Side-chain swaps in an antibody Fv against a Nif11 domain-containing protein

The target is a bacterial Nif11 domain-containing protein.

Target sequence: MTVASAKAYIQRMREDETFRRTVNDCEDEAANWAFLRHNGYEFSLQEFKAAQAEIYDEYGITPL

Starting Fv, numbered sequentially along each chain: VH: EVQLVQSGAEVKKPGSSVKVSCKASGGLFMLYYISWVRQAPGQGLEWMGGIDPVSGITNYAQKFQGRVTITADESTSTAYMELSSLRSEDTAVYYCARKLWEVLIKEASPVSWGQGTLVTVSS VL: NFMLTQPHSVSESPGKTVTISCTRSSGSIGSDPVYWYQQRPGSAPTTVIYRNNERASGVPDRFSGSIDSSSNSASLTISGLKTEDEADYYCQSADRSAKVMVFGGGTKLTVL

The two are predicted to dock like this:
């Protein structure tokens, strides 16, 4: 579990529309986390938040 | 299907406040930006504001600044919209909508919509 | 903030093609993605098009979206019209500098 794994996940979501749609269409949160782990992504909510903050700073982007 | 389930219809008096909830079932709550959009009878869709639940960053339409408060509870996958100092013009159906967080896809979109909550403001 | 202007209504016969426009008043239509929502009477909106021209899951191929920088507009095109397409249609984009979302005024599509 790392911030680096969270950043890699974010990059995969940006680059792979099929992967992104699979994640977005999943109706069961536990199954969704299991899918991420199966694909080699493992991180906590806190690590995701840290990765998100790094990306905002790097790109100068805020949520909308 | 991922569902956004909103709280039930409300009848309010002018000057009071209303708080509408929006519970997400499915998806990973952290991935989404949650918007609130209202529709007065016979009118179009009007964006009120939104929140990124992970960062807590909110955006509000200028029209509603100072009267609207949008919050989220990550532990229950629920977003809330509270509108204060209600007027008859606030009678509308209030929708929540969620879209993937913008950095994830470089572009904004609602992915799914709640069923709507009718708020009627009358004396 | 900019405005998104749509025709108030359009109508066309079953089997034909209709195009609904969405014109941005200032700044470039290409600056931010355009989305299209369908709203049937008494129902919540649903997403038809995202990212200018991408269909949402389950949306038929006869729905397509496009951007035209010369007219500063987006378009939703529905070919092979069916009576079930009768609905209100809204375009939506974002003003990143103002940190707000902007909806068009909506277009009522009648299928006669």
């Amino acid at each position: 579990m790392t911030v680096a794994s969270a950043k890699a996940y974010i990059q995969r979501m940006r680059e792979d529309e099929t992967f992104r749609r699979t994640v977005n269409d999943c109706e069961d949160e536990a199954a969704n986390w299991a899918f991420l782990r199966h694909n080699g992504y493992e991180f906590s909510l806190q690590e995701f938040k840290a990765a998100q903050a790094e990306i905002y700073d790097e790109y100068g982007i805020t949520p909308l | 299907e991922v569902q956004l389930v909103q709280s039930g219809a409300e009848v309010k008096k002018p000057g009071s406040s209303v708080k509408v909830s929006c519970k997400a079932s499915g998806g990973l709550f952290m991935l989404y930006y949650i918007s609130w959009v209202r529709q007065a009878p016979g009118q179009g869709l009007e964006w009120m504001g939104g929140i990124d639940p992970v960062s807590g960053i909110t955006n509000y339409a200028q029209k509603f600044q100072g009267r609207v408060t949008i919050t989220a509870d990550e532990s229950t996958s629920t977003a809330y919209m509270e509108l204060s100092s209600l007027r008859s013009e606030d009678t509308a159906v209030y929708y929540c909508a969620r879209k993937l967080w913008e950095v994830l896809i470089k572009e904004a979109s609602p992915v799914s919509w709640g069923q709507g909550t009718l708020v009627t403001v009358s004396s | 903030n900019f405005m998104l202007t749509q025709p108030h209504s359009v109508s066309e016969s079953p089997g034909k093609t209709v195009t609904i426009s969405c014109t941005r008043s200032s700044g470039s239509i290409g600056s931010d993605p355009v989305y299209w929502y369908q709203q049937r009477p008494g129902s919540a909106p649903t997403t038809v098009i995202y990212r200018n021209n991408e269909r949402a899951s389950g949306v038929p191929d006869r729905f397509s979206g496009s951007i035209d920088s010369s007219s500063n507009s987006a378009s939703l095109t529905i070919s092979g019209l069916k009576t079930e397409d009768e609905a209100d249609y809204y375009c939506q984009s974002a003003d990143r500098s103002a940190k707000v979302m902007v909806f068009g005024g909506g277009t009522k599509l009648t299928v006669l």

Every structure and binding outcome described here is predicted by computation, not measured.

1. What does light-chain Glu54→Gln, in CDR-L2, do to the starting design? Result: The swap is predicted to be tolerated, with binding about the same. Neither side chain keeps a lasting contact with the target, which probably explains why removing the negative charge matters so little. The starting design remains the template, the best design so far, on which the next step builds.

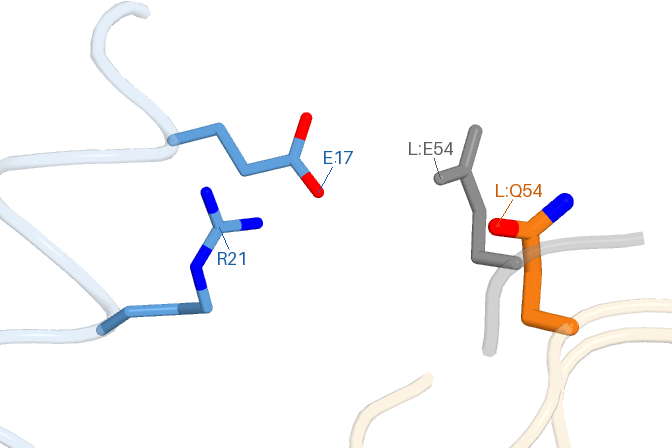
Light-chain Glu54→Gln, with the old side chain in gray, the new one in orange, and target Glu17 and Arg21 in blue. Throughout, dashed lines are the polar contacts of just the one model drawn; the discussion ignores those that don't recur across predictions.

2. What happens with heavy-chain Val111→Pro in CDR-H3 and light-chain Arg96→Val in CDR-L3? Result: The pair is predicted to diminish binding sharply. In the template, Arg96 rests against target Leu64, while Val111 has no regular partner on the target. The variant cannot be placed reliably, so its contacts are unknown. Proline may distort the loop, or valine may be too short to reach Leu64. Neither swap is kept.

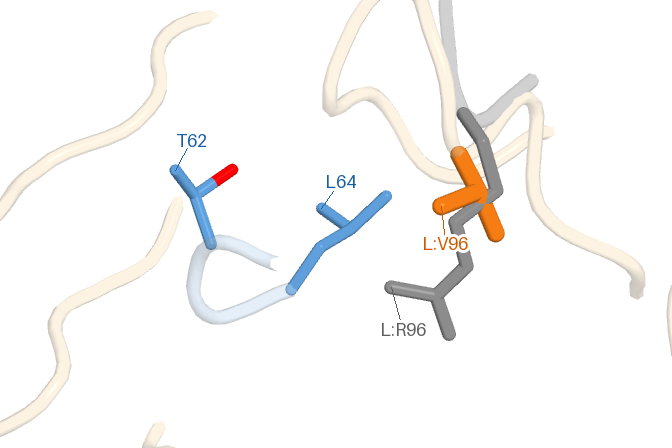
Light-chain Arg96→Val near target Thr62 and Leu64, with the variant laid onto the earlier design's pose.

3. How does heavy-chain Arg98→Trp, at the base of CDR-H3, fare? Result: The variant is expected to be a weaker binder and is set aside. Arg98 has no consistent contact with the target, and the variant's position is uncertain, so contacts do not explain the loss. A bulky ring here might disturb the loop's support.

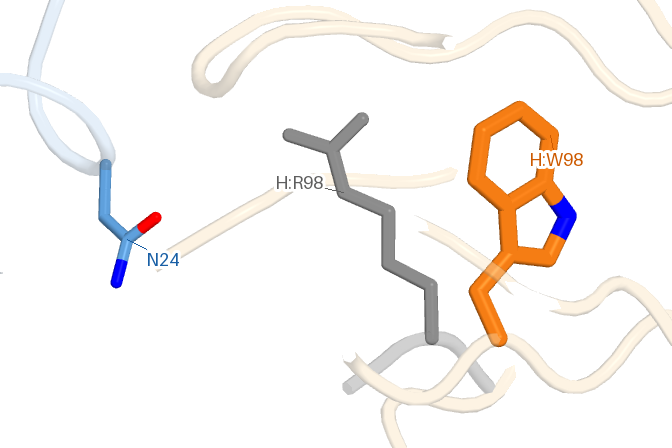
Heavy-chain Arg98→Trp, shown with target Asn24.

4. What is the effect of heavy-chain Met30→Phe/Trp101→Asn? Result: The pair is predicted to boost binding greatly and becomes the template. In CDR-H1, Phe30 takes over methionine's place among target Trp33, Phe43, Leu45 and Phe48, a hydrophobic patch that plausibly suits a rigid ring. In CDR-H3, Trp101 lies against target Ile10, Phe48, Gln52 and Tyr56, whereas Asn101 hydrogen-bonds to Tyr56. The smaller residue may let its neighbors settle closer: heavy-chain Glu102 gains a backbone hydrogen bond to target Arg14, Val103 reaches target Gln52, and Leu104 meets target Phe48. Neither swap can be credited alone.

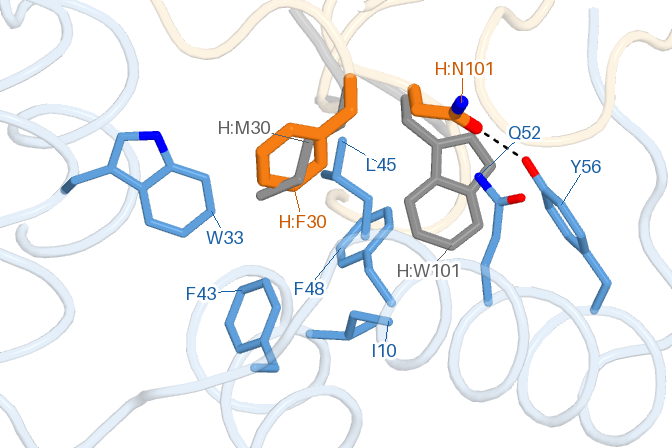
Heavy-chain Met30→Phe/Trp101→Asn among target Ile10, Trp33, Phe43, Leu45, Phe48, Gln52 and Tyr56.

5. What follows from light-chain Lys99→Ala, in CDR-L3? Result: The swap is predicted to be severely damaging, so lysine stays. Lys99 hydrogen-bonds to target Thr62, whereas alanine only grazes target Leu64. The CDR-H3 contacts also rearrange, with heavy-chain Glu102 losing its backbone bond to target Arg14. Lysine's reach and polar tip appear to help hold the target's C-terminal tail.

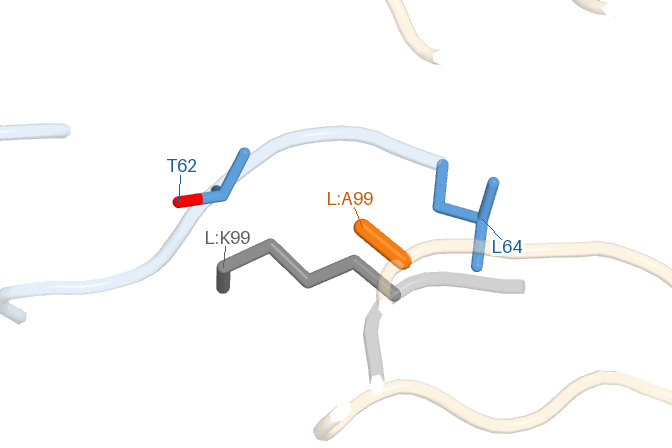
Light-chain Lys99→Ala beside target Thr62 and Leu64.

6. How does the template respond to heavy-chain Leu104→Pro/Ile105→Asp with light-chain Ser97→Ala? Result: The variant is expected to be a much weaker binder and is dropped. In CDR-H3, Leu104 nestles among target Ile10, Met13 and Phe48, and Ile105 leans on target Arg20. Proline instead meets target Tyr59, and aspartate finds no stable partner. Light-chain position 97 stays out of contact either way. Loss of the loop's hydrophobic fit is a likely cause, though the swaps are not separated.

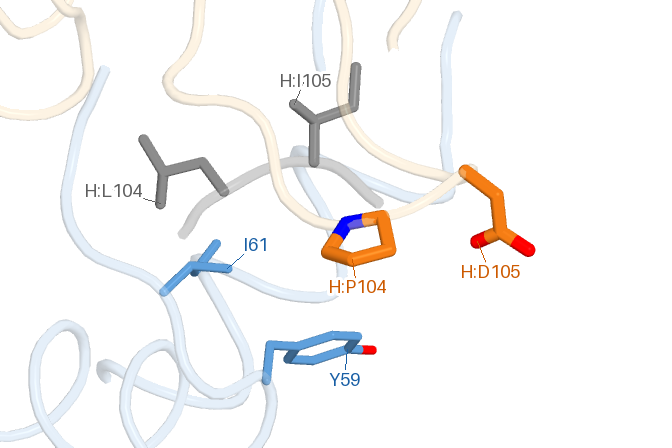
Heavy-chain Leu104→Pro/Ile105→Asp with target Tyr59 and Ile61, the old binder laid onto the new pose.

7. What about heavy-chain Leu104→Asn together with light-chain Lys99→Ala? Result: The pair is predicted to diminish binding greatly, and the template stands. Asn104 keeps target Met13 but gives up Ile10 and Phe48, and heavy-chain Asn101 loses its bond to target Tyr56. Ala99 again forfeits the bond to target Thr62. Because that swap is very costly alone in step 5, asparagine's share is unclear.

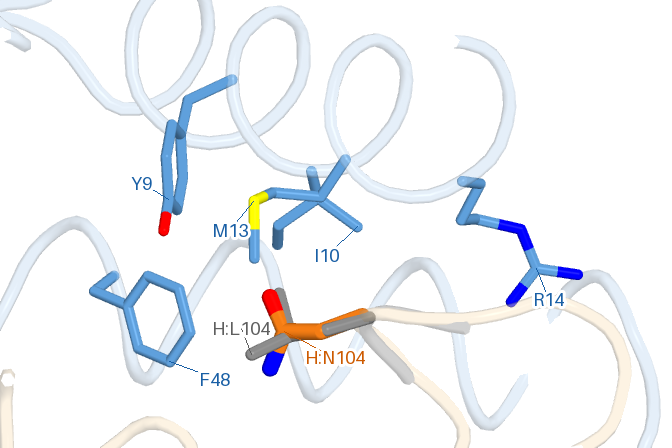
Heavy-chain Leu104→Asn among target Tyr9, Ile10, Met13, Arg14 and Phe48.

8. What does heavy-chain Asn59→Trp do in CDR-H2? Result: The swap is predicted to be highly damaging and is not kept. Asn59 sits against target Leu64, but tryptophan holds no contact and the binder shifts. Heavy-chain Tyr33 and Trp47 let go of the target's tail, while new hydrogen bonds form at target Glu27, Glu29 and Asn32. The ring is probably too large for the space beside the tail.

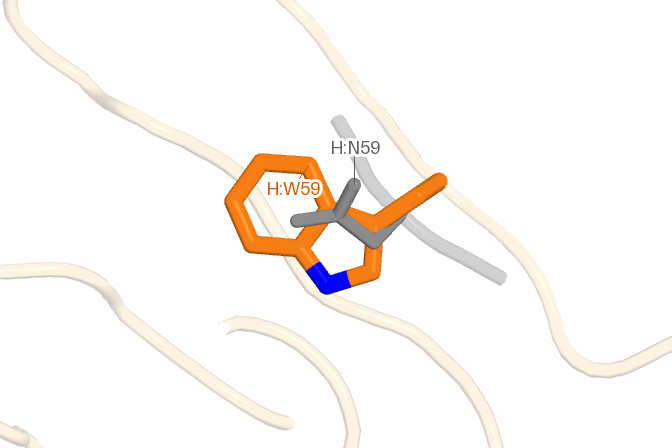
Heavy-chain Asn59→Trp, with the old binder laid onto the new pose and no target residue near enough to draw.

9. How does heavy-chain Leu28→Ser/Leu31→Tyr/Tyr32→Ser, all in CDR-H1, compare? Result: This variant is expected to be a far weaker binder, leaving the template unchanged. Ser28 gives up leucine's contacts with target Glu29, Asn32 and Trp33, and Ser32 loses tyrosine's hydrogen bond to target Asn24. Leu31 touches target Tyr9 and Phe48, whereas Tyr31 lies against Tyr9 and Val23 and hydrogen-bonds to Tyr9. The binder also shifts. The short serines may remove more than the new tyrosine supplies.

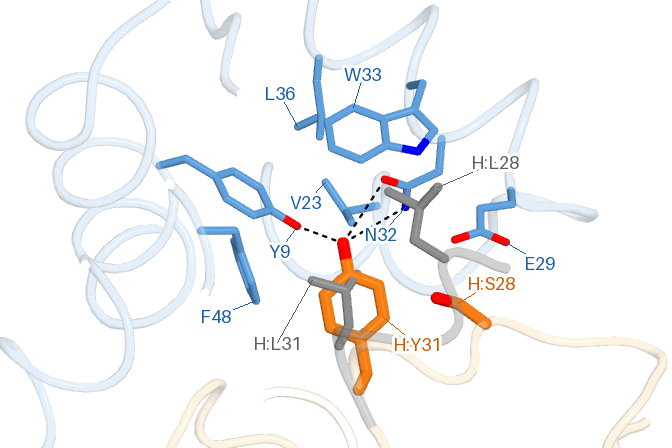
Heavy-chain Leu28→Ser/Leu31→Tyr with target Tyr9, Val23, Glu29, Asn32, Trp33, Leu36 and Phe48.

10. What comes of heavy-chain Phe30→Trp/Glu102→Tyr? Result: The pair is predicted to diminish binding steeply and is discarded. Trp30 keeps phenylalanine's partners and adds target Ser44. In CDR-H3, Tyr102 loses the backbone bond to target Arg14 and merely brushes Leu64. Crowding at position 30 or a displaced CDR-H3 could be responsible, and this step cannot distinguish them.

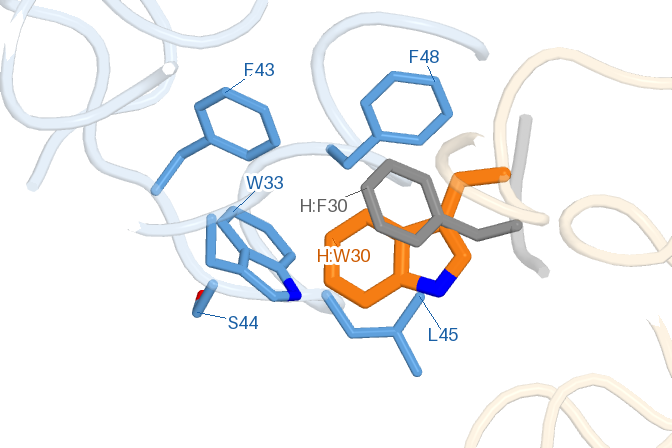
Heavy-chain Phe30→Trp among target Trp33, Phe43, Ser44, Leu45 and Phe48.

11. How do heavy-chain Lys106→Tyr in CDR-H3 and light-chain Asp95→Tyr in CDR-L3 perform? Result: Together they are predicted to be very damaging, and neither carries forward. Lys106 lies along target Arg14, and Asp95 makes glancing contact with target Leu64. Neither tyrosine engages the target. These modest losses do not fully explain so large an effect, so the rings may also disturb their loops.

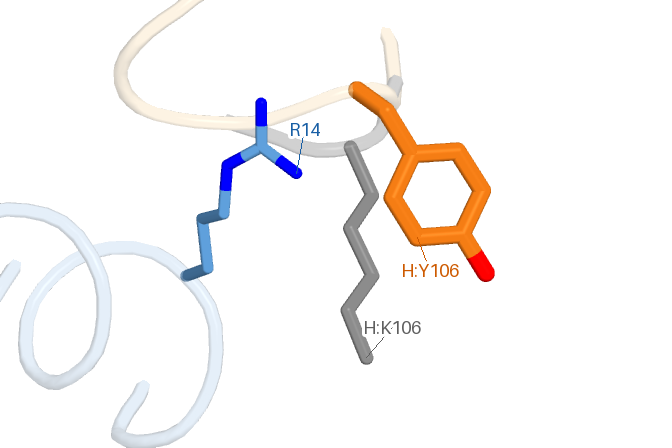
Heavy-chain Lys106→Tyr beside target Arg14.

12. What does heavy-chain Tyr33→Phe/Lys106→Glu change? Result: The variant is expected to be a much weaker binder, so the template holds. In CDR-H1, Phe33 preserves tyrosine's contacts with target Pro63 and Leu64. Glu106 leaves target Arg14, despite their opposite charges, and hydrogen-bonds to target Tyr59. Heavy-chain Glu102 and Val103 also lose their backbone bonds to Arg14. With step 11, this suggests that Lys106 helps position CDR-H3, although neither step isolates it.

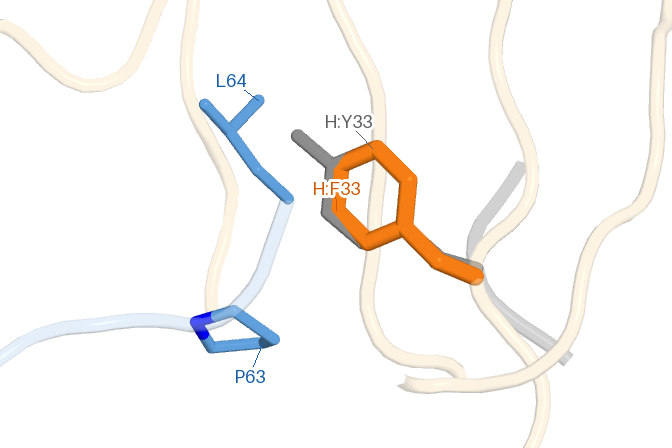
Heavy-chain Tyr33→Phe beside target Pro63 and Leu64.

13. What is the outcome of heavy-chain Val54→Glu, in CDR-H2? Result: The swap is predicted to diminish binding severely, and valine stays. Val54 fits against target Phe48, Lys49 and Gln52. Glutamate retains only Lys49, without forming a salt bridge, and the CDR-H3 contacts rearrange. This helix face seems to prefer a compact nonpolar group, even with a positive charge nearby.

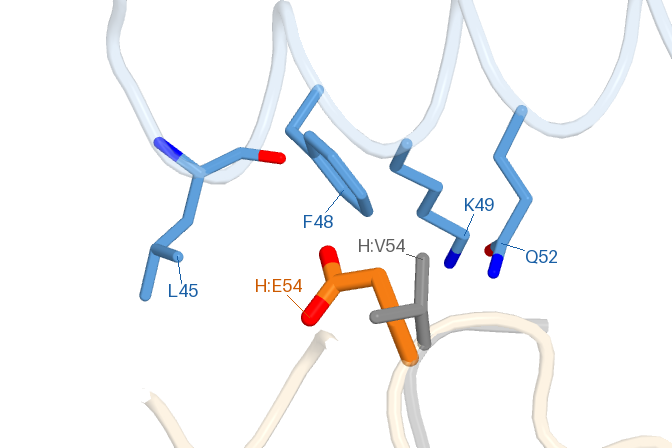
Heavy-chain Val54→Glu with target Leu45, Phe48, Lys49 and Gln52.

14. What happens when heavy-chain Leu28→Phe joins light-chain Arg96→Tyr/Met101→Arg? Result: The combination is predicted to be advantageous and becomes the template. Phe28 keeps leucine's contacts with target Glu29, Asn32 and Trp33 and extends to Val23 and Leu36. In CDR-L3, both positions still touch target Leu64, and Arg101 adds a hydrogen bond to its backbone. Light-chain Lys99 now rests on target Thr62 without bonding to it. Broader hydrophobic cover and a polar hold on the tail are both plausible contributors.

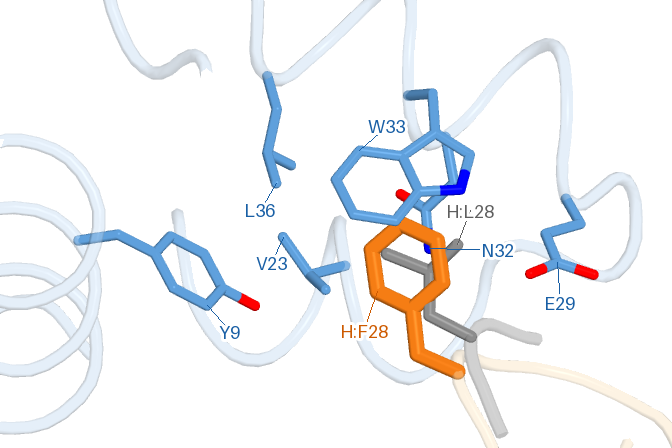
Heavy-chain Leu28→Phe among target Tyr9, Val23, Glu29, Asn32, Trp33 and Leu36.

15. How does heavy-chain Leu104→Val fare? Result: The swap is predicted to be tolerated, with no clear change, so the template keeps leucine. Valine holds target Met13 and makes a backbone hydrogen bond to target Arg14, but no longer reaches Ile10 or Phe48. Neighboring heavy-chain Val103 picks up target Ile10, suggesting that the loop can compensate for a smaller hydrophobic residue.

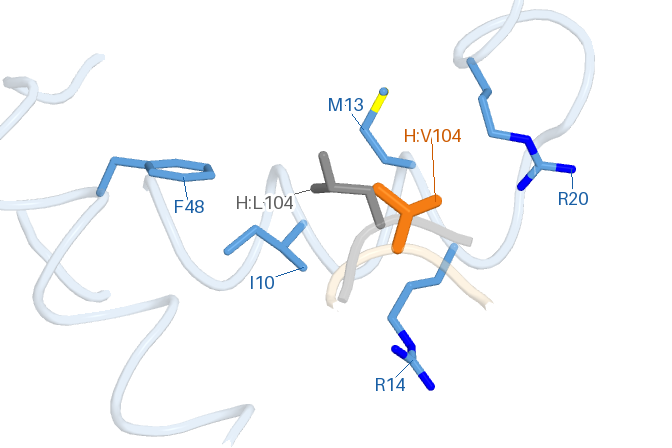
Heavy-chain Leu104→Val with target Ile10, Met13, Arg14, Arg20 and Phe48.

16. What does the reversal, light-chain Tyr96→Arg, do? Result: The variant is expected to be about as strong a binder as the template, which retains tyrosine. Either side chain lies against target Leu64, perhaps because both are long enough to cover it. The gain in step 14 therefore probably comes from heavy-chain Phe28, light-chain Arg101 or both.

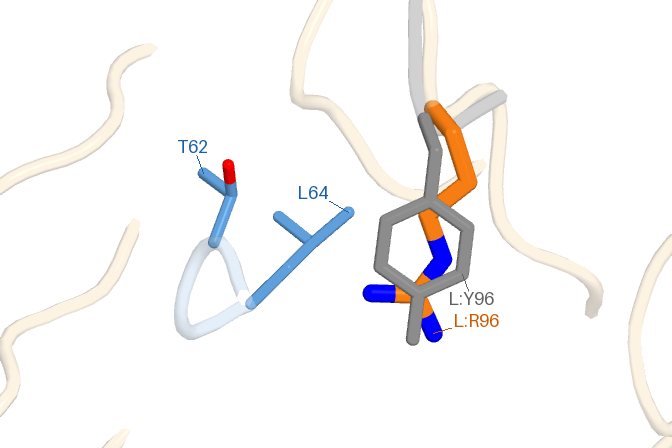
Light-chain Tyr96→Arg near target Thr62 and Leu64.

17. What follows from heavy-chain Phe30→Leu/Leu104→His/Ile105→Leu? Result: The set is predicted to diminish binding and is not adopted. Leu30 keeps target Leu45 but loses Trp33 and Phe48. His104 retains only target Met13, and Leu105 skims target Arg14 and Arg20 where isoleucine rests on Arg20. A new salt bridge between heavy-chain Glu74 and target Lys49 apparently fails to offset the looser fit, for which no single swap can be blamed.

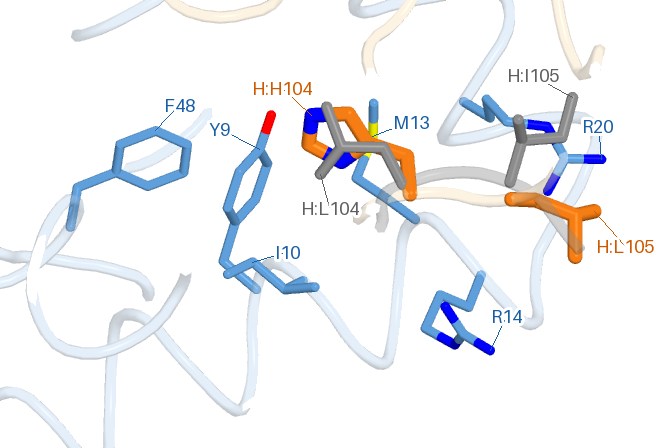
Heavy-chain Leu104→His/Ile105→Leu with target Tyr9, Ile10, Met13, Arg14, Arg20 and Phe48.

18. What is the effect of heavy-chain Leu31→Asn, in CDR-H1? Result: The swap is predicted to boost binding and enters the template. Leucine simply touches target Tyr9, whereas asparagine hydrogen-bonds to it, plausibly giving the tyrosine hydroxyl a polar partner. Tyr31 also bonds to Tyr9 in step 9, but its bulk or the accompanying serines may mask any benefit there.

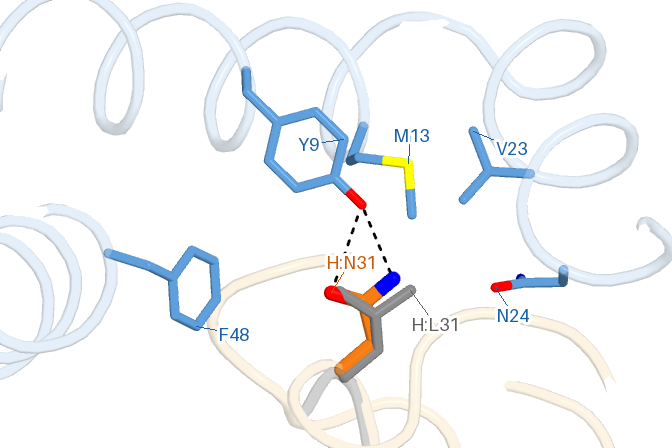
Heavy-chain Leu31→Asn among target Tyr9, Met13, Val23, Asn24 and Phe48.

The best design overall is the template after step 18, which is expected to be a far stronger binder than the start. It carries heavy-chain Leu28→Phe/Met30→Phe/Leu31→Asn/Trp101→Asn and light-chain Arg96→Tyr/Met101→Arg, and its interface is modelled with confidence.

Final sequence: VH: EVQLVQSGAEVKKPGSSVKVSCKASGGFFFNYYISWVRQAPGQGLEWMGGIDPVSGITNYAQKFQGRVTITADESTSTAYMELSSLRSEDTAVYYCARKLNEVLIKEASPVSWGQGTLVTVSS VL: NFMLTQPHSVSESPGKTVTISCTRSSGSIGSDPVYWYQQRPGSAPTTVIYRNNERASGVPDRFSGSIDSSSNSASLTISGLKTEDEADYYCQSADYSAKVRVFGGGTKLTVL

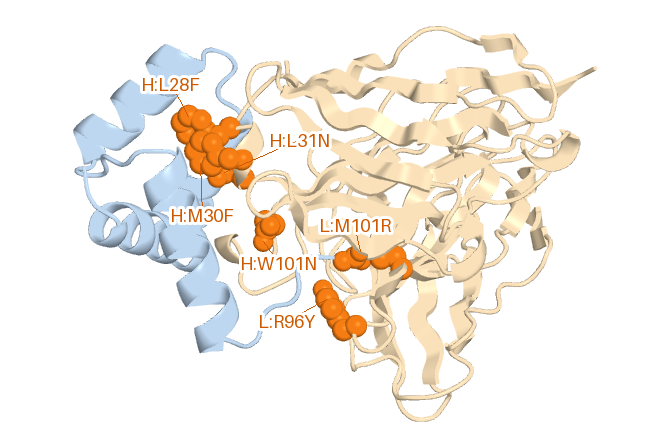
The whole final complex, with the target in pale blue, the binder in pale orange, and side chains that differ from the start as orange spheres.

Against this target, the predictions favor phenylalanines at heavy-chain 28 and 30, covering the hydrophobic surface around target Trp33, Leu36 and Phe48. Beside them, they favor hydrogen-bonding side chains: heavy-chain Asn31 for target Tyr9 and heavy-chain Tyr32 for target Asn24. In CDR-H3, the preferred arrangement has a small polar Asn101 facing target Tyr56, leucine or valine at 104 against target Met13, Ile105 on target Arg20, and Lys106 along target Arg14, which also bonds to the loop's backbone. Heavy-chain 54 does best compact and nonpolar.

Around the target's tail, from Thr62 to Leu64, the predictions favor aromatic heavy-chain Tyr33 and Trp47, a small heavy-chain Asn59, and the long, basic light-chain Lys99 and Arg101. Light-chain 96 accepts tyrosine or arginine.

The clearest predicted liabilities, each seen in a single swap, are tryptophan at heavy-chain 59 or 98, glutamate at heavy-chain 54, and alanine at light-chain 99. Less certainly, because the evidence comes from combinations, the predictions disfavor trimming the CDR-H1 contacts to serine, placing proline or polar residues at heavy-chain 104 and 105, and replacing heavy-chain Lys106.